# Mutating a nanobody against a Nocardioides DUF6973 domain-containing protein

Target sequence: MPLHVARLYRAARGAGASRRAALDALLVSALALLRSATGVAERPGLRNACRHFAWQACLTARHGEDLASAVAEEQERGSTRAEDSAVDRHNNGVGRRYGELHAEALRAMPVRRAVTLLCDAALPMWRSGELQVVAPVRHRHR

Starting nanobody, numbered sequentially rather than by an antibody scheme: QVQLVESGGGLVQVGGSLRLSCVVSGSVSILSPMGWYRQAPGKRREMVADIDIAGAIKYAGSVKGRFTISRDNAKKTSYLQMNNVKPEDTGVYYCRLVLSREYWGQGTQVTVSS

Here is the predicted structure of the unmutated complex.
Amino acid sequence: MPLHVARLYRAARGAGASRRAALDALLVSALALLRSATGVAERPGLRNACRHFAWQACLTARHGEDLASAVAEEQERGSTRAEDSAVDRHNNGVGRRYGELHAEALRAMPVRRAVTLLCDAALPMWRSGELQVVAPVRHRHR
Amino acid sequence: QVQLVESGGGLVQVGGSLRLSCVVSGSVSILSPMGWYRQAPGKRREMVADIDIAGAIKYAGSVKGRFTISRDNAKKTSYLQMNNVKPEDTGVYYCRLVLSREYWGQGTQVTVSS
């Protein structure tokens, strides 16, 4: 799903973010997109989970849950598939909770390092069962 | 499924040493805060040592210089080296892993005797 710069900026501003915070939210979104593309390139579903997780964790740590949630809902507004949107919303929520719990450490590092660390955490988060992907497998059990 | 299993607790003499271990089962690497907490009878559970997601280490003031937290990511194990133990170190020691939620071990009893 492409990055909708103007829509995300307006969503952040509508949620009460300053111009600087709204631009920071766009930077975080771009960094998460770029890092997820290089980190899990062979698994498109995990790439998307990584992007949503890292984006929302970083935004929550830097700007709080309300801003992170507002921009996430604006990005999901264009989705045509309910199952994909449900997975994205789940992973966004996991990201916000993670960002909340680790906010001090995340704020203490440069934003690029924070996004990299968060994207790298996505694989173990998925293996633990916390992140979801849209799997091609029809059934796991009878 | 993430599970944490502590071991290495027991009876130790004042001034002695003890090493606690916490093994994390499942596919999770130790990338998030991994810490040790303790609870003495009638007291609140308190942080003893913590490693945050950036690898920065904190200690409670009461244990600084005596206890060392470490980890072996290949073994998915956290360690708490307890040196020069004191009676006030007596309690149940828990390891904690924080992802988007908290995971706790069952606890291991440490008893410091004179």

All structures and changes in binding described here are computed, not measured.

## S100V+R101N

In the binder's CDR3 loop, S100 rests against target Y98 and hydrogen-bonds to E130, while binder R101 grazes target L101 and E130. Our calculations indicate that S100V+R101N strongly disfavors complex formation.

Valine contacts target V94, R97, M125 and E130, but the hydrogen bonds disappear. Nonpolar contact may be a poor substitute for them, although R101N could also contribute. The starting design remains the incumbent, the best so far.

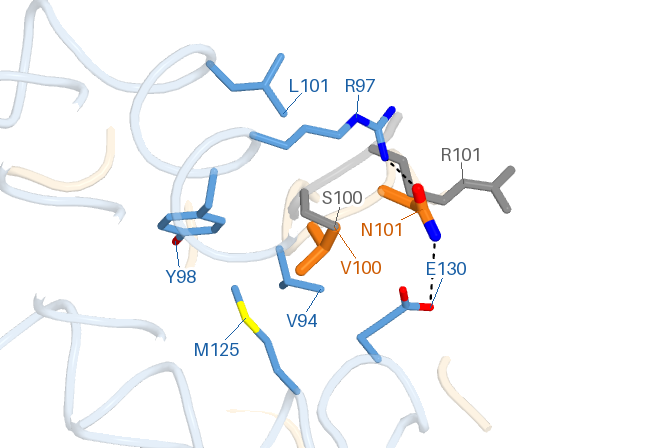
S100V+R101N near target V94, R97 and E130, with old side chains gray, new ones orange and target residues blue. These views use one predicted model apiece and draw its polar contacts as dashes; the discussion ignores those that don't recur across predictions.

## V98Y+L99K

Binder V98 and L99, in CDR3, both make backbone hydrogen bonds to target H102. The valine lies against target L101 and H102, the leucine against M125 and E130. The predicted result is a large loss.

The variant cannot be placed reliably on the target. A bulky ring and a new charge may fit poorly where aliphatic side chains sat.

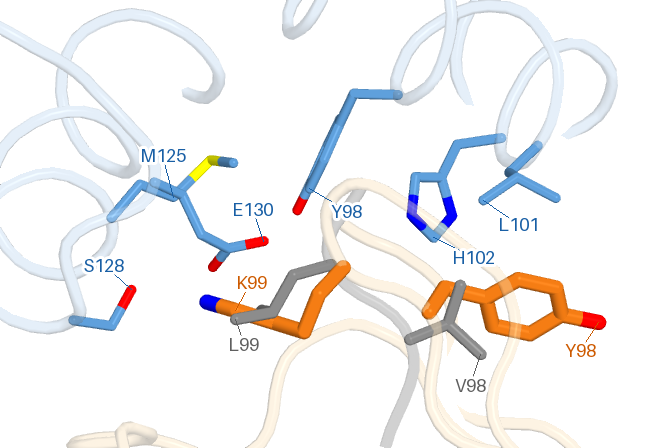
V98Y+L99K near target L101, H102 and M125.

## D52L+A54M

In CDR2, D52 contacts target A105, and binder A54 brushes target M109, R113 and L117. This variant seems, in the model, to bind far less strongly than the incumbent.

No dependable binding geometry emerges, so contacts cannot explain the loss.

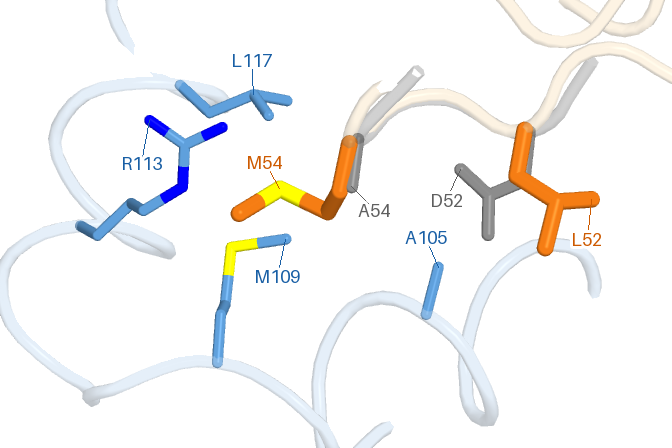
D52L+A54M overlaid on the earlier pose, near target A105 and M109.

## S29G+V98T

S29 in CDR1 only skims target P124, while binder V98 sits against target L101 and H102. If we introduce S29G+V98T, we can expect tighter binding, and this variant becomes the incumbent.

Threonine, branched like valine, keeps its contacts and backbone hydrogen bond. Glycine makes no lasting contact, but binder I30 now meets target P124, and binder S100 reaches target V94. A hydroxyl beside histidine or a more flexible CDR1 could be responsible.

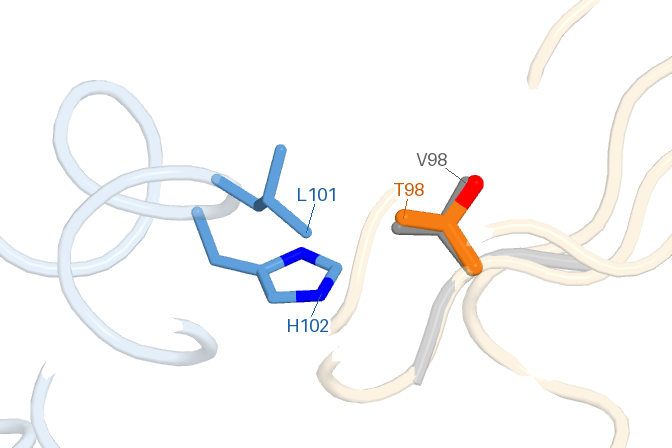
V98T beside target L101 and H102.

## L99I+S100A

Binder L99 contacts target M125 and E130 and bonds through its backbone to H102. Binder S100 touches target V94, R97 and Y98 and hydrogen-bonds to E130. The change is predicted to hurt binding badly.

Isoleucine retains target M125 and alanine gains a backbone bond to R97, but their bonds to H102 and E130 vanish. Even conservative mutations can apparently upset this loop's hydrogen bonding.

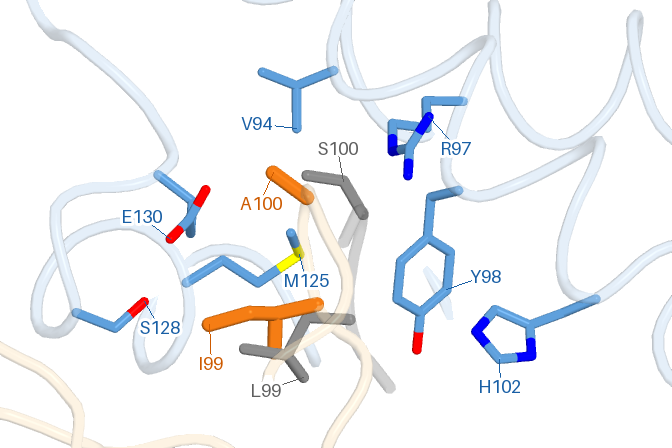
L99I+S100A near target R97, H102, M125 and E130.

## P33D+L99Y

P33 in CDR1 lightly touches target H102, the hydrogen-bond partner of binder L99. Calculations indicate that this pair disfavors binding.

Aspartate gains a hydrogen bond to target H102, and tyrosine keeps the backbone bond but loses M125. Binder I30 also leaves target P124. The new interactions may not repay the lost hydrophobic packing.

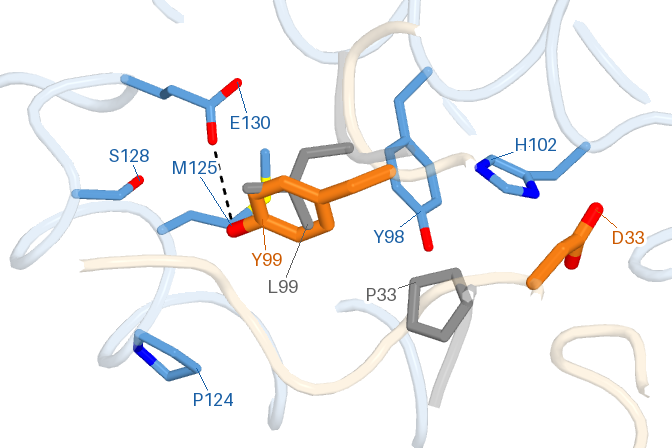
P33D+L99Y near target H102, M125 and E130.

## I30R+D52Y

I30 in CDR1 leans on target P124, and D52 in CDR2 on target A105. The computed verdict is a large loss.

The model finds no convincing arrangement. Both replacements are larger, so crowding is possible, but no contacts confirm it.

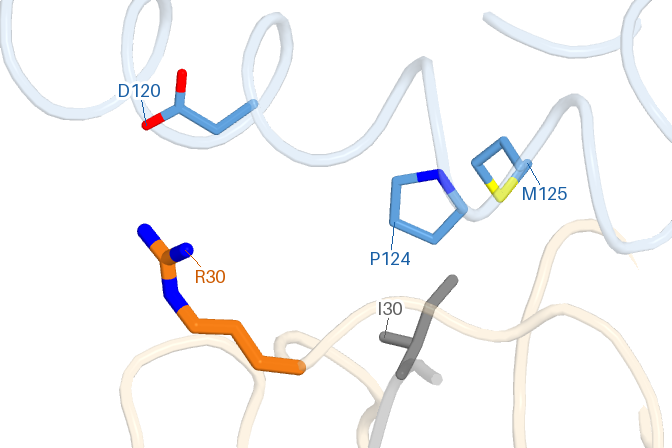
I30R overlaid on the earlier pose, near target D120, P124 and M125.

## I53Y+Y103H

I53 in CDR2 nestles among target Y98, H102, A105, L106 and L117, while Y103 in CDR3 hydrogen-bonds to target E130. The modelled variant appears to bind much more weakly than the incumbent.

Its placement is uncertain. Tyrosine may not fit isoleucine's largely hydrophobic niche, and the shorter histidine may not reach the glutamate.

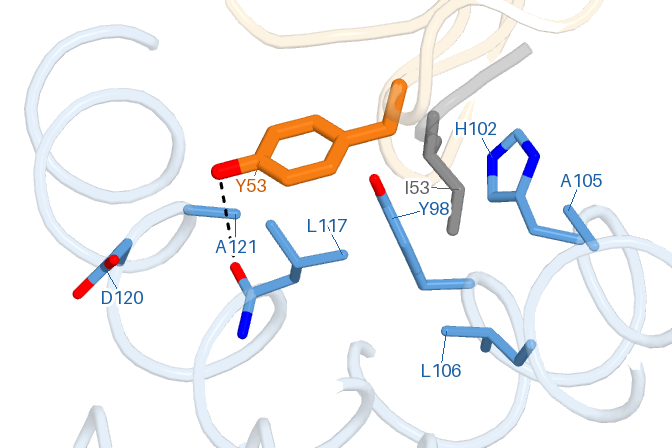
I53Y among target Y98, H102, A105, L106 and L117.

## L31F+P33A

In the incumbent's CDR1, L31 has no persistent target contact, and P33 just grazes target H102. With L31F+P33A we can expect tighter binding, and both mutations are carried forward.

Phenylalanine spreads across target L117, D120, A121 and P124 and makes a backbone hydrogen bond to target Y98. Alanine remains marginal. The ring covering a mostly nonpolar helix face is the likelier explanation, though removing proline may help the loop adjust.

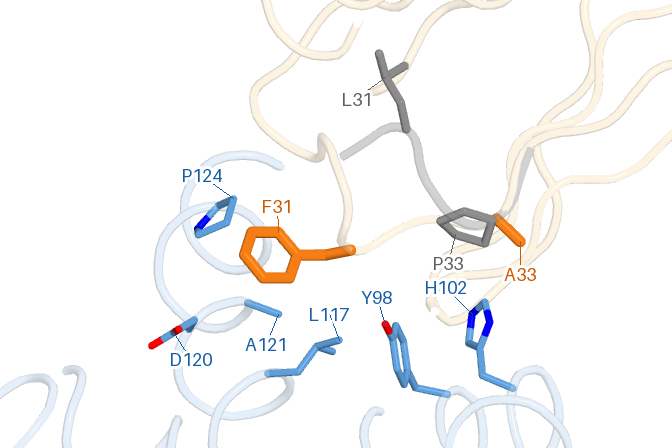
L31F+P33A near target Y98, L117, A121 and P124, with the old binder overlaid on the new pose.

## A54T+T98Y

Binder A54 touches target A105. Binder T98 contacts target L101 and H102, with a backbone bond to the latter. This change is predicted to hurt binding.

T54 keeps its contact, but the binder's new tyrosine loses the bond and only brushes target H102. As with V98Y earlier, the ring is probably too large for this position.

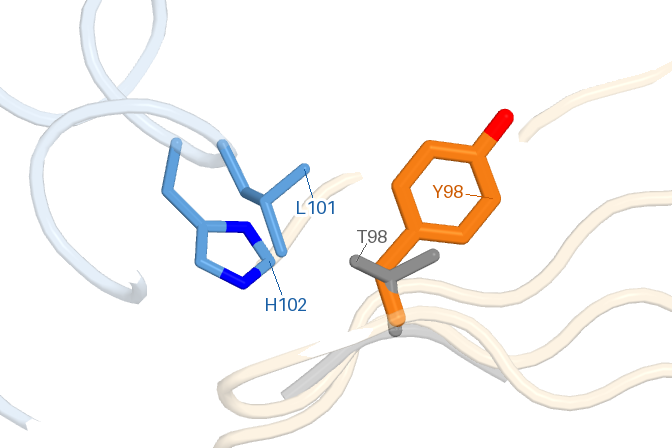
T98Y beside target L101 and H102.

## D52Y+R101L

Binder D52 rests on target A105, and binder R101 has only glancing contact with target L101 and E130. Our calculations weigh heavily against complex formation for this variant.

Without a trustworthy pose the cause is unclear, though the repeated losses on replacing D52 cast suspicion on that mutation.

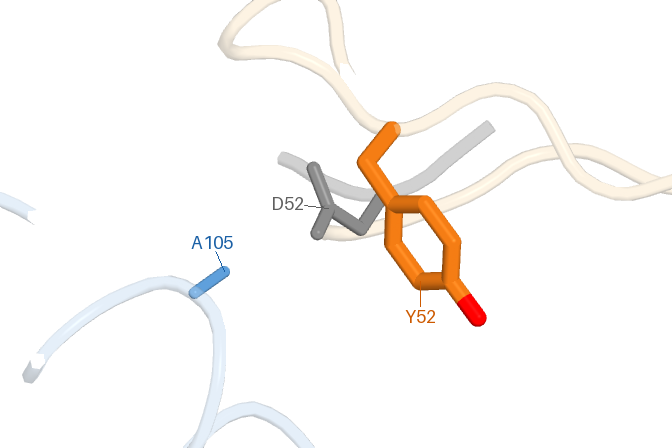
D52Y overlaid on the earlier pose, beside target A105.

## S27Y+L99G

S27 in CDR1 skims target P124, while binder L99 contacts target E130 and bonds to H102. The binding prediction is a loss.

Tyrosine merely grazes target E130. Glycine keeps the backbone bond but gives up the packing, and binder Y103 loses its bond to target E130. Leucine's side chain may help hold CDR3 in shape.

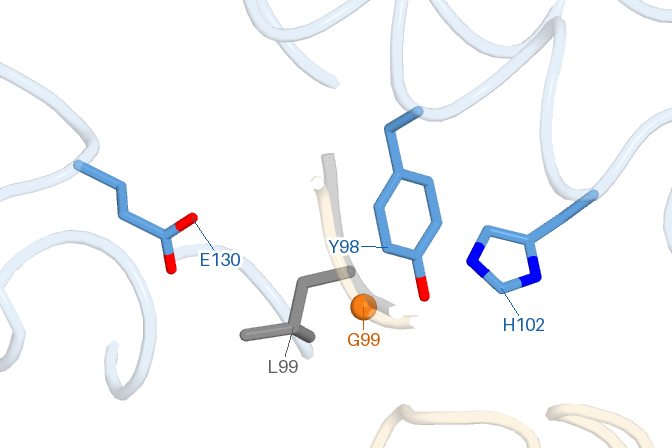
L99G near target Y98, H102 and E130.

## F31M+Y103V

Binder F31 covers target L117, D120, A121 and P124, and binder Y103 hydrogen-bonds to target E130. In the model, this variant seems to bind less strongly than the incumbent.

Methionine retains only target L117, losing the backbone bond to target Y98, and valine makes no stable contact. Both aromatic residues probably contribute, one through its broad surface and the other through its hydroxyl.

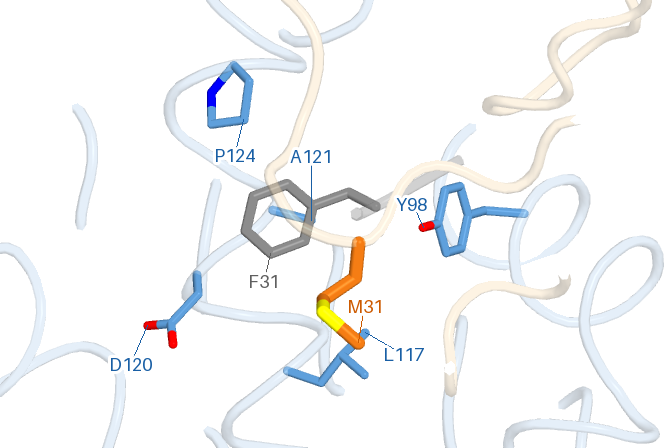
F31M near target L117, D120, A121 and P124.

## A33M+I53Q

Binder A33 scarcely reaches target H102, whereas binder I53 contacts target Y98, H102, A105 and L106. If we introduce A33M+I53Q, we can expect much looser binding.

Methionine stays peripheral, and glutamine keeps only a faint touch on target A105. A polar amide probably suits this patch less well than a branched hydrocarbon.

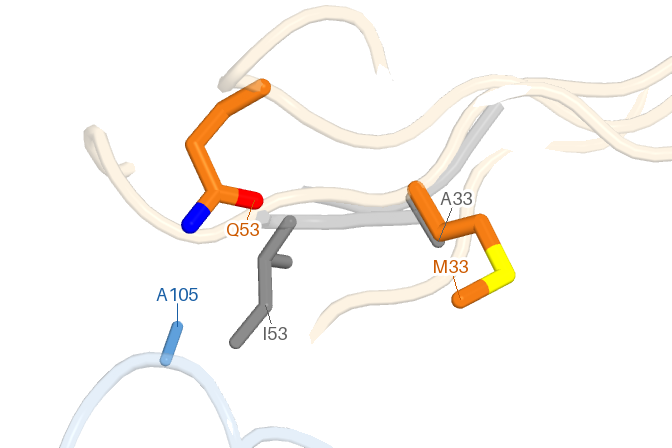
A33M+I53Q near target A105, with the old binder overlaid on the new pose.

## S27D+A33Y

Binder S27 and A33 lightly touch target P124 and H102, respectively. The change is predicted to be roughly neutral, and the incumbent stays.

Both new residues keep those faint contacts, and binder Q1 picks up target S128. These positions seem to have room for quite different side chains.

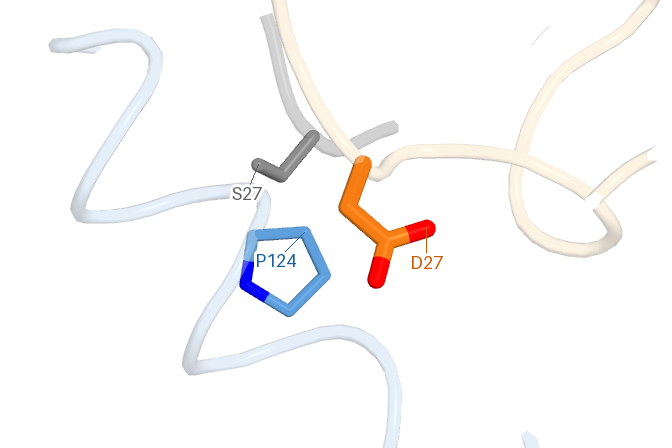
S27D beside target P124.

## G29F+A54L

G29 in CDR1 has no regular partner, and A54 in CDR2 contacts target A105. The computed call is a gain, making this variant the incumbent.

Leucine keeps target A105 and extends to M109, a plausible hydrophobic match. Phenylalanine makes no lasting contact itself, yet binder S27 and V28 settle against target P124, with V28 also meeting target M125. Binder D52 and I53 give up some packing. Either the longer CDR2 side chain or a reshaped CDR1 could explain the gain.

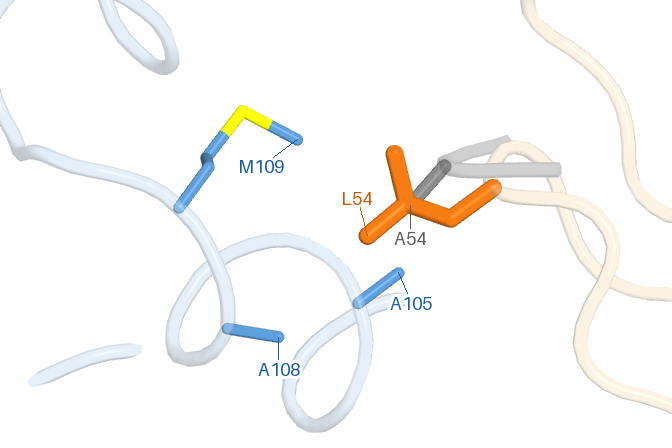
A54L near target A105, A108 and M109.

## S32R+D52S

S32 in CDR1 brushes target H102, and binder D52 now only skims target A105. This variant is predicted to bind far less strongly than the incumbent.

Arginine grazes target D120 and A121, and serine stays near A105. Binder S27, V28 and L99 lose packing against target P124, M125 and Y98, respectively, although binder I53 regains some. Arginine may displace CDR1, or D52 may have a structural role that its contacts do not reveal.

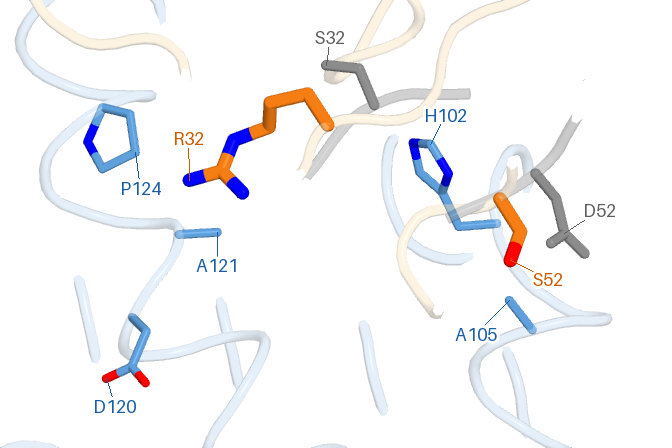
S32R+D52S near target H102, A105, D120 and A121.

## The final design and what the target favors

The best design is the G29F+A54L variant. It differs from the start by S29F+L31F+P33A+A54L+V98T, has a confidently modelled interface, and is predicted to bind far better.

Final sequence: QVQLVESGGGLVQVGGSLRLSCVVSGSVFIFSAMGWYRQAPGKRREMVADIDILGAIKYAGSVKGRFTISRDNAKKTSYLQMNNVKPEDTGVYYCRLTLSREYWGQGTQVTVSS

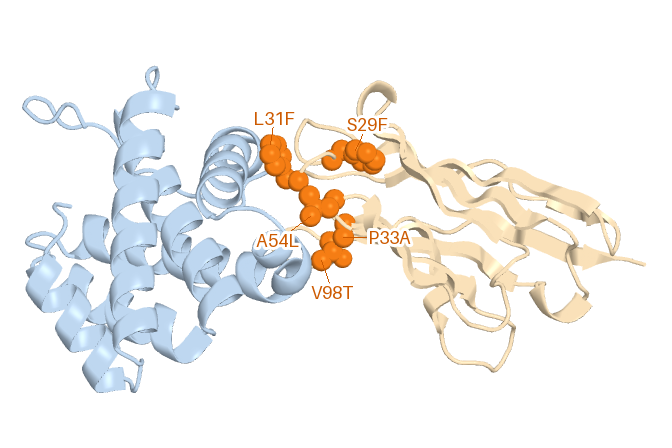
The final complex, with the target pale blue, the binder pale orange and side chains that differ from the start as orange spheres.

The predictions favor a hydrogen-bonded CDR3 supported by hydrophobic contacts from the other loops. In CDR3, that means a compact residue such as threonine at 98 and leucine at 99, both bonding through the backbone to target H102. It also means hydroxyl-bearing S100 and Y103 facing target E130.

In CDR1, they favor an aromatic ring at 31 against the target helix from L117 to P124, with binder V28 on target P124 and M125. In CDR2, they favor aliphatic residues at 53 and 54 against target A105, M109 and L117. Binder K58, never mutated, forms a salt bridge with target E104. Binder positions 27 and 33 appear more permissive.

The predictions argue against tyrosine at binder position 98, tyrosine or glutamine at 53, and replacing D52, L99, S100 or Y103. Because every variant pairs two mutations, each single-position preference remains an inference.